Designing a minibinder against Pseudomonas FliT

The chemical problem at this site is to cover a long helical surface where leucines and aromatic rings lie among acidic and basic side chains. A binder must bury the nonpolar patches without stranding the charges beside them. The target is the flagellar protein FliT from an unclassified Pseudomonas, and the binder has 83 residues. All structures and binding outcomes here are computational predictions, with no experimental measurement behind them.

Target sequence: MPNAVELQRLQALHERLTQALQSKDWASFGSIDSAIRETLKQLDGVPPSAELQAARQRLKQLHGRALQGCENECERLRKLLTAHLQYAEGSAAYRQLND

Starting binder: MSEREREREREREILSELLEVLGFKSYQAPPLVKPLLERIKEAYGEEDPEKRAELLKEVLKLWDEAKELGEMGFSYEDWEWDR

In silico complex, binder last:
């Protein structure tokens, strides 16, 4: 099969990204993202096929969900950091008044 | 564990998770995300509570500046996928 290696790469990336999203393994997203970009560059010289296009589309859709998940997590963490800073400042002020 | 120690551990957890999620952005290398990540790392390692509070305020400030300039978004351009 002339494009079996490329198809296998797309399918493996889909599996890696699925597992990272399910386990909330944010640290692995950077390396998965780099691998996706490299794989897309390697496809530039490969003749299109229905199988490659379908695998590419499935990975694109999953990647979009993963990016939304990262953005949601960043917003959640920013809110936690803001609340934590406000709590810490209130606790410090309370301790000063009782000293 | 004292309440101050619990507060510090909670801070470390939040900052550690931020470094993991925002590490994804380092691939894109937007101009304000790098100083943001550096300031998060400084706050993670700062043991002086007063200096750490100042660093956390700087993290939130840099975050808002990067967001205003569109550097905090997580997106791919469709043309990268349409090859």
């Amino acid at each position: 099969m002339p494009n079996a290696v490329e198809l296998q790469r797309l399918q493996a990336l889909h599996e890696r990204l699925t597992q990272a999203l399910q386990s909330k393994d944010w640290a692995s997203f950077g390396s998965i993202d780099s691998a996706i970009r490299e794989t897309l560059k390697q496809l530039d010289g490969v003749p299109p096929s229905a199988e490659l296009q379908a695998a590419r589309q499935r990975l694109k859709q999953l990647h979009g969900r993963a990016l939304q998940g990262c953005e949601n997590e960043c917003e959640r963490l920013r809110k936690l950091l803001t609340a934590h800073l406000q709590y810490a400042e209130g606790s410090a002020a309370y301790r000063q008044l009782n000293d | 564990m004292s309440e101050r120690e619990r507060e510090r551990e909670r801070e470390r957890e939040i900052l550690s998770e931020l470094l993991e999620v925002l590490g994804f952005k380092s691939y894109q290398a937007p101009p304000l995300v790098k100083p943001l990540l550096e300031r998060i790392k400084e706050a993670y390692g700062e043991e002086d509570p007063e200096k750490r509070a100042e660093l956390l305020k700087e993290v939130l400030k840099l975050w808002d500046e990067a967001k205003e300039l569109g550097e905090m978004g997580f997106s791919y351009e469709d043309w990268e996928w349409d090859r």

Initially, the binder's first helix runs along the target from Tyr87 to Trp26, its third helix meets the target's Arg78, Leu81 and Leu85, and its tail reaches the target's Leu40 and Arg56. Each round applies several substitutions to the incumbent, the best design so far. They carry forward only if the variant replaces it.

Round 1 introduces p.Arg4Leu/p.Tyr27Thr/p.Asp78Tyr, and the complex is predicted to stay about as stable as before. Leu4 keeps contact with the target's Arg95 without arginine's like charge. Tyr78 hydrogen-bonds to the target's Asp33 and lies against its Arg37 and His63, while Thr27 gives up the target's Ser34. Gains and losses may cancel.

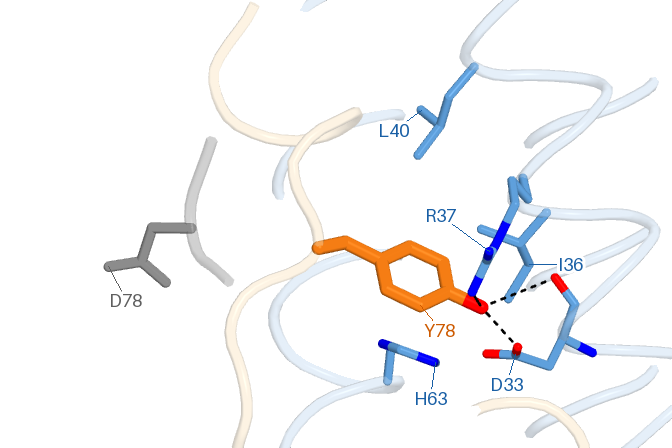
The p.Asp78Tyr site near target Asp33, Arg37 and His63, with the old binder overlaid on the new pose, the old side chain gray, the new one orange and target residues blue. Here and below, any dashes link polar atoms that lie close in one sampled model; some don't hold up in repeat predictions, and the text doesn't count them.

If the binder takes on p.Lys57Val/p.Val59Tyr/p.Asp78Asn/p.Glu80Ala in round 2, its predicted engagement is preserved. Val57 forfeits the salt bridge to the target's Glu89, while the larger Tyr59 rests more fully on the target's Leu81. Positions 78 and 80 have little contact before or after.

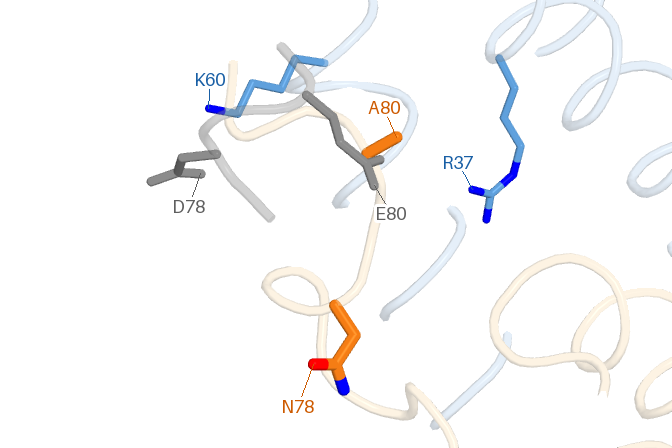
The p.Glu80Ala and p.Asp78Asn sites with target Arg37 and Lys60.

In silico, round 3's p.Arg4Ala/p.Glu17Trp/p.Gln28Asp/p.Trp63Asp variant falls far below the incumbent in affinity. No reliable bound arrangement emerges, so its contacts cannot be read. Replacing Trp63, which covered the target's Cys74 and Arg78, with a small charged residue is a plausible cause, as is losing Glu17's salt bridge to the target's Arg76.

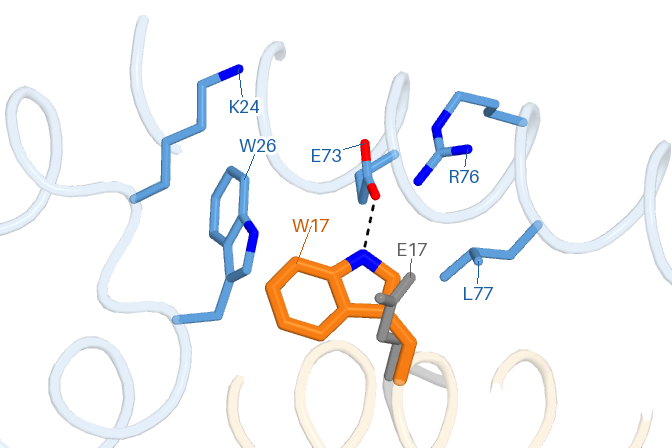
The p.Glu17Trp site with target Trp26, Glu73, Arg76 and Leu77.

With p.Val21Ile/p.Lys57Arg/p.Phe74Tyr/p.Tyr76Arg in round 4, the modelled complex holds about as well as before. Ile21 occupies valine's place among the target's Trp26, Cys70, Glu73 and Cys74. Arg57 and Tyr74 also keep their predecessors' partners, as suits conservative changes, and the binder's Arg76 settles against the target's Gly64 and Leu67.

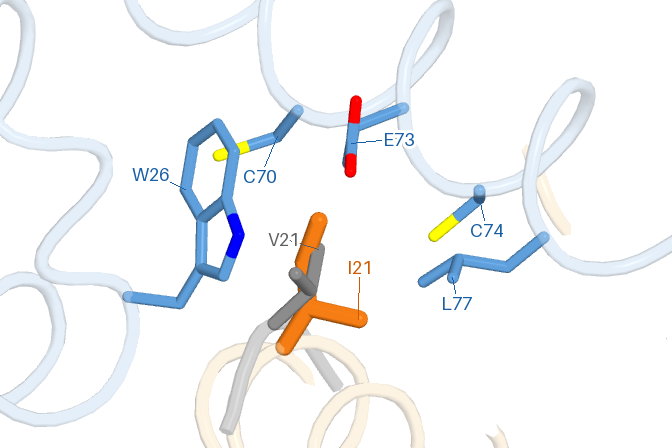
The p.Val21Ile site with target Trp26, Cys70, Glu73 and Cys74.

If the binder takes on p.Leu15Val/p.Glu20Asp/p.Leu60Trp/p.Asp82Thr in round 5, its predicted engagement is severely impaired. Trp60 meets the target's Arg78 and Leu81 as leucine did, but binder Leu56 loses the target's Leu81 and binder Lys57 loses its salt bridge. The bulky ring may be displacing the third helix. Thr82 also drops a salt bridge to the target's Lys60, so the cause is uncertain.

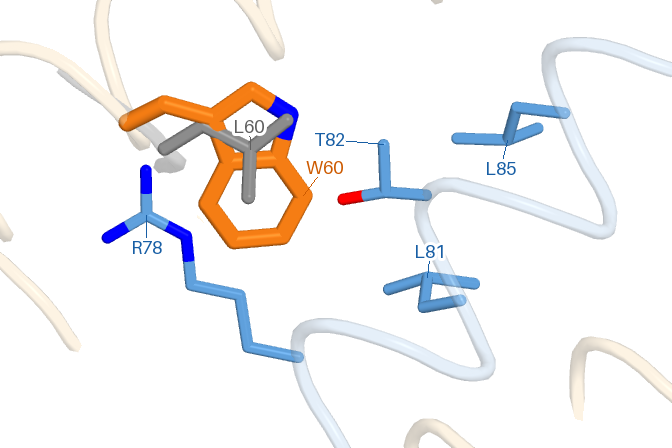
The p.Leu60Trp site with target Arg78, Leu81, Thr82 and Leu85.

In silico, round 6's p.Glu7Met/p.Glu17Gln/p.Val21Ile/p.Trp81Glu variant matches the incumbent's affinity. Met7 trades a hydrogen bond to the target's Ser91 for nonpolar contact across its His84, Tyr87 and Ala88. Gln17 sheds both a salt bridge and a like-charge neighbor, the target's Glu73. Glu81 abandons the tryptophan's broad contact around the target's Ile36, Leu40 and Leu59, a loss that the other changes may mask.

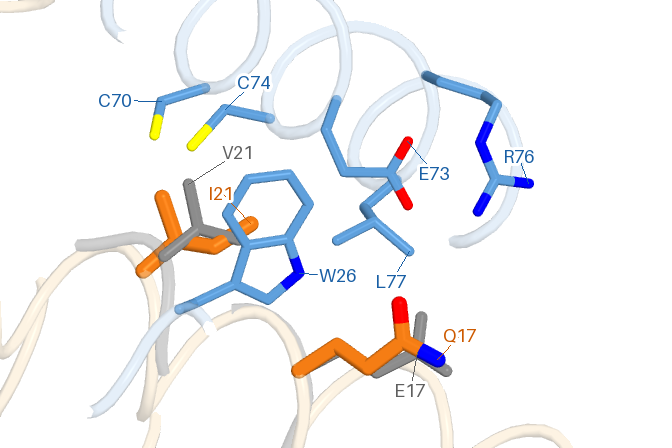
The p.Val21Ile and p.Glu17Gln sites with target Trp26, Glu73, Arg76 and Leu77.

With p.Glu11Ser/p.Phe24Met/p.Lys67Pro/p.Tyr76Asp in round 7, the complex is predicted to keep its strength, although the binder shifts. Ser11 still hydrogen-bonds to the target's His84, and Met24 retains the target's Phe29 and Asp33 but not its Leu67 or Cys70. Pro67 loses a salt bridge to the target's Glu75, perhaps offset by one from Asp76 to the target's Lys60.

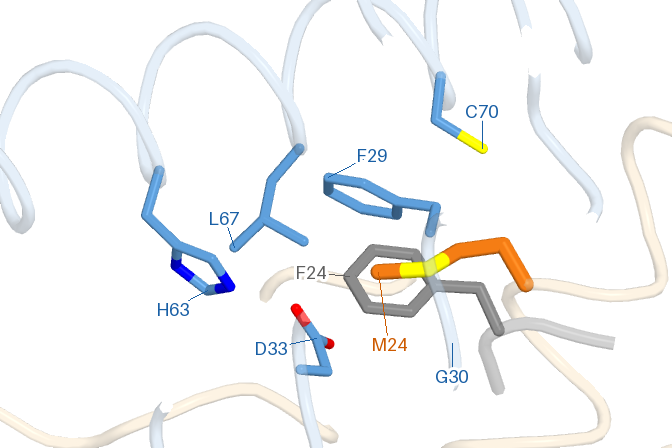
The p.Phe24Met site with target Phe29, Asp33, Leu67 and Cys70.

If the binder takes on p.Glu11Met/p.Val59Arg/p.Phe74Trp in round 8, its engagement is expected to suffer greatly. The complex cannot be modelled with confidence, so any explanation is tentative. Met11 cannot make glutamate's hydrogen bond to the target's His84, Arg59 brings charge near the target's Leu81, and Trp74 may be too large for phenylalanine's place by the target's Leu67 and Cys70.

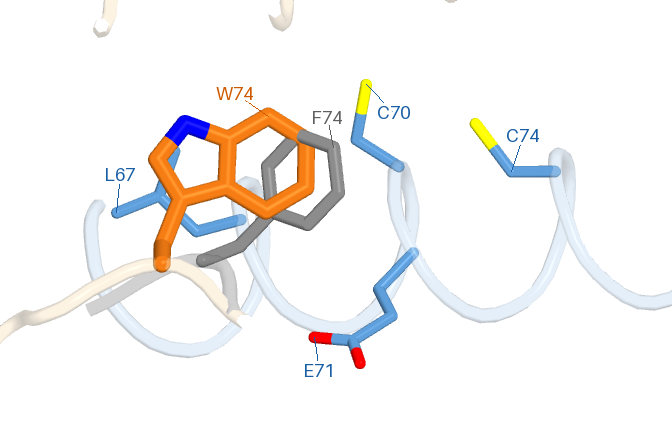
The p.Phe74Trp site with target Leu67, Cys70, Glu71 and Cys74.

In silico, round 9's p.Leu15Trp/p.Phe24Met/p.Tyr27Glu variant is on par with the incumbent in affinity. The binder repositions, with Trp15 against the target's His84, Met24 out of steady contact, and the backbone of Glu27 hydrogen-bonded to that of the target's Ala27. Binder Glu11 loses its hydrogen bond to the target's His84, so that bond alone seems unlikely to explain round 8.

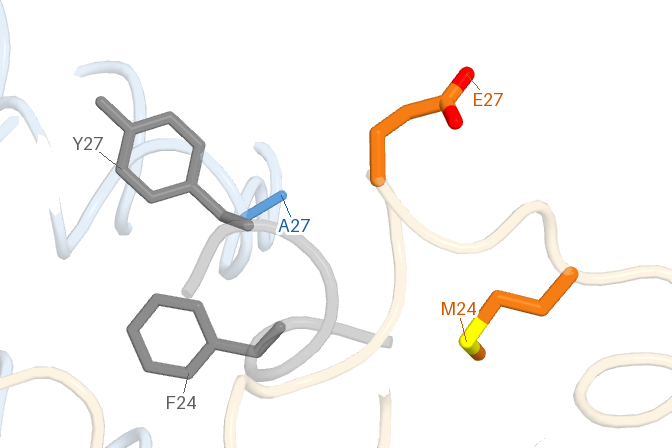
The p.Phe24Met and p.Tyr27Glu sites with target Ala27, the old binder overlaid on the new pose.

With p.Glu20Thr/p.Val21Ile/p.Phe74Tyr/p.Tyr76Arg in round 10, predicted stability is essentially unchanged. Thr20 adds the target's Trp26 to its contact with the target's Ala27, and Ile21 keeps valine's partners. Tyr74 slips off the target's Cys74, while the binder's Arg76 lies against the target's Lys60 and Gly64 without pairing its charge.

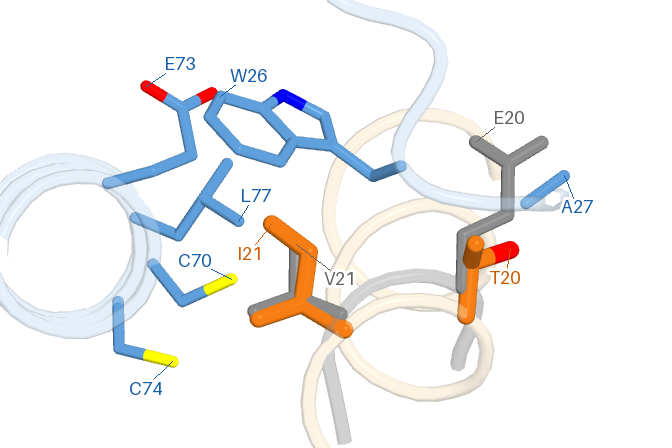
The p.Val21Ile and p.Glu20Thr sites with target Trp26, Ala27, Cys70 and Cys74.

If the binder takes on p.Tyr27Val/p.Leu60Met/p.Glu80Arg in round 11, its predicted engagement is maintained. Flexible Met60 keeps the target's Arg78 and Leu81 and reaches its Leu85, and Arg80 forms a salt bridge with the target's Asp44. However, Val27 loses contact and binder Leu56 leaves the target's Leu81. The starting design remains the incumbent.

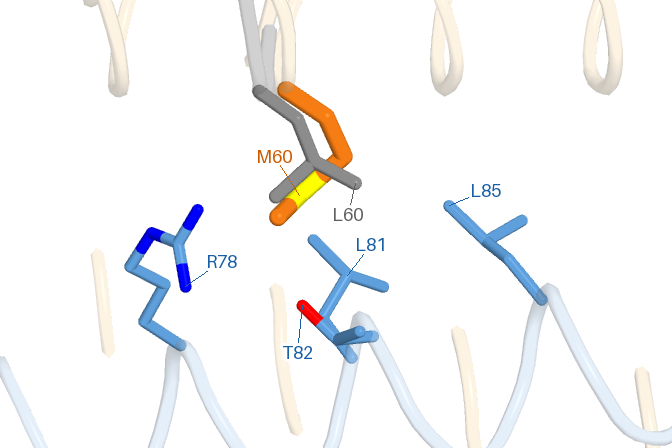
The p.Leu60Met site with target Arg78, Leu81, Thr82 and Leu85.

In silico, round 12's p.Glu7Leu/p.Glu17Gln/p.Ser75Leu/p.Tyr76Arg variant improves on the incumbent's affinity and replaces it. Leu7 spreads over the target's His84, Tyr87, Ala88 and Tyr94, a largely aromatic patch suited to a nonpolar side chain, and Leu75 covers the target's Cys74. Gln17 hydrogen-bonds to the target's Arg76 without repelling its Glu73. The binder's Arg76 now engages the target's Gln68 and forms a salt bridge with its Glu71. Gln17 and Arg76 both appeared in earlier ties, so the leucines or the combination may be responsible.

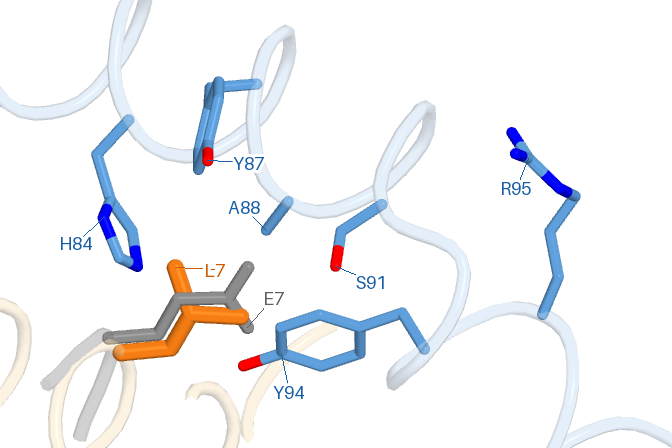
The p.Glu7Leu site with target His84, Tyr87, Ala88 and Tyr94.

With p.Tyr27Trp/p.Leu56Asp/p.Leu60Val/p.Asp78Tyr in round 13, the modelled complex weakens. Asp56 places a carboxylate against the target's Leu81 and Leu85, where shedding water is probably costly. The shorter Val60 no longer reaches the target's Arg78 or Thr82. New contacts from Trp27 to the target's Arg37, and from Tyr78 to its Ile36, Leu40 and His63, apparently do not compensate.

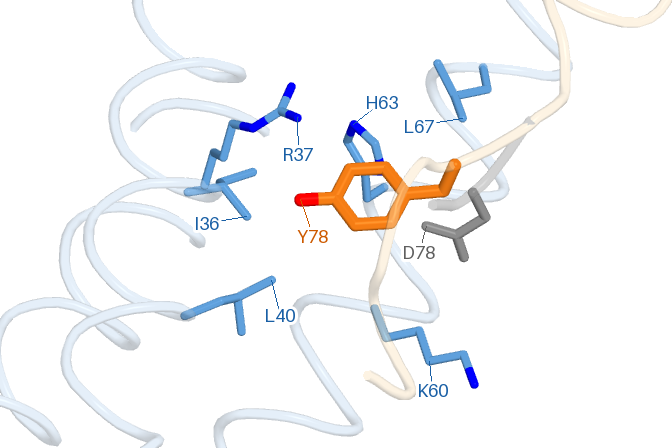
The p.Asp78Tyr site with target Ile36, Leu40 and His63.

If the binder takes on p.Gln17Lys/p.Phe24Ile/p.Leu36Ile/p.Trp79Gly in round 14, its engagement is expected to stay level. Lys17 puts a like charge beside the target's Arg76, Ile24 retains only the target's Phe29, and Gly79 loses the target's Arg37. Position 36 is outside the interface. New hydrogen bonds from the binder's Arg76 to the target's Lys60 backbone and His63 may balance the losses.

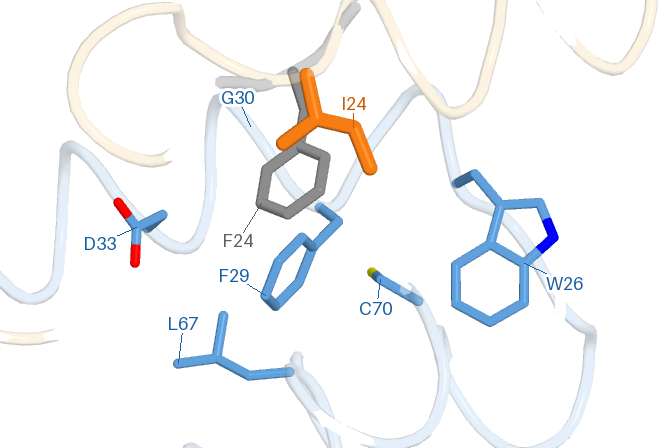
The p.Phe24Ile site with target Phe29, Asp33, Leu67 and Cys70.

In silico, round 15's p.Arg10Leu/p.Lys25Arg/p.Leu56Phe/p.Val59Ala variant declines in affinity relative to the incumbent. Leu10 only grazes the target's His84, where arginine made firmer contact, and neither Arg25 nor Ala59 has a steady partner. Phe56 still meets the target's Leu81 and Leu85. Its ring may fit less well than leucine, but the contacts do not settle this.

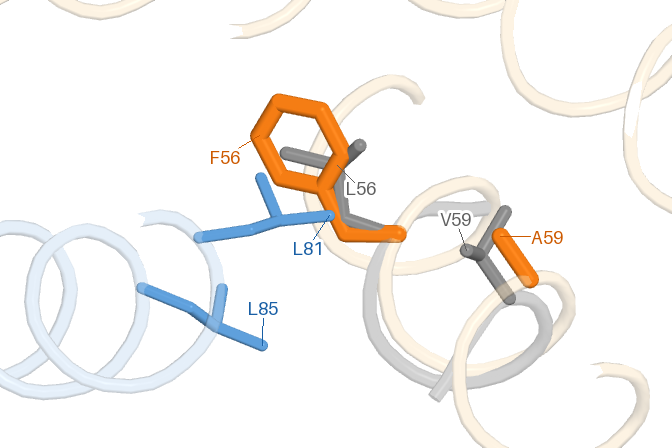
The p.Leu56Phe and p.Val59Ala sites with target Leu81 and Leu85.

With p.Val21Ile/p.Phe24Ile/p.Lys25Arg in round 16, the complex is predicted to strengthen, and the variant becomes the incumbent. Ile21 keeps valine's partners. Ile24 stays on the target's Phe29, Gly30 and Asp33 but vacates its Leu67 and Cys70. Arg25 reaches that leucine and forms a salt bridge with the target's Asp33, which lysine hardly touched. Each substitution appeared earlier without a gain, suggesting cooperation: the smaller residue at 24 may make room for the arginine.

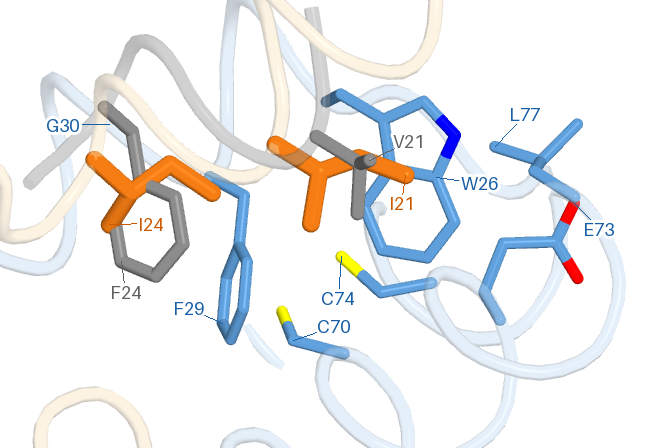
The p.Val21Ile and p.Phe24Ile sites with target Trp26, Phe29, Gly30 and Cys70.

If the binder takes on p.Glu20Ile/p.Pro49Glu/p.Ala53His/p.Lys57Arg in round 17, its predicted engagement is enhanced, and these substitutions are kept. Nonpolar Ile20 rests on the target's Trp26 and Ala27. Positions 49 and 53, previously without steady contacts, join the interface: Glu49 pairs with the target's Arg95, and His53 lies on its Leu85, Ala88 and Glu89. Arg57 preserves the salt bridge to the target's Glu89. The wider footprint probably helps, though no substitution is tested alone.

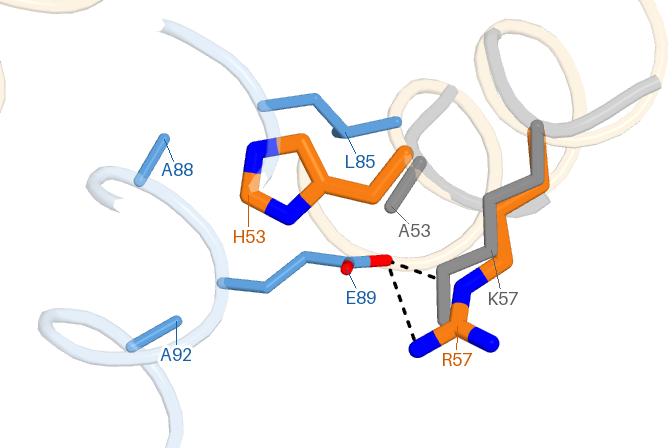
The p.Ala53His and p.Lys57Arg sites with target Leu85, Ala88, Glu89 and Ala92.

The best design combines rounds 12, 16 and 17. It is predicted to bind far better than the start, with a confidently modelled interface.

Final binder: MSERERLREREREILSQLLIILGIRSYQAPPLVKPLLERIKEAYGEEDEEKRHELLREVLKLWDEAKELGEMGFLREDWEWDR

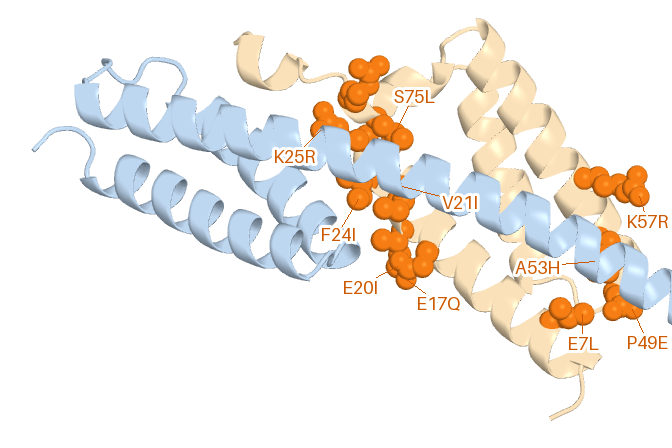
The final complex, with the target pale blue, the binder pale orange and side chains that differ from the start as orange spheres.

The predictions favor nonpolar coverage along the target's helices: binder Leu7 on the target's Tyr87 patch, Ile14 and Leu18 along its Leu77 to Leu81, isoleucines at 20, 21 and 24 around its Trp26 and Phe29, and Trp63 and Leu75 on its Cys74. Leucines at binder positions 56 and 60, extended by His53, suit the target's Leu81 and Leu85. Binder Trp81 makes broad contact, although one variant loses it without a net penalty.

Around this core, the favored design pairs binder Arg25, Arg57 and Arg76 with the target's Asp33, Glu89 and Glu71, and binder Glu49 and Asp64 with its Arg95 and Arg78, while neutral Gln17 sits between opposite target charges. With the caveat that all were tested in combination, the predictions argue against aspartate at binder position 56 or 63, aromatic bulk at 56 or 60, a shorter side chain at 60, tryptophan at 17 or 74, and arginine at 59.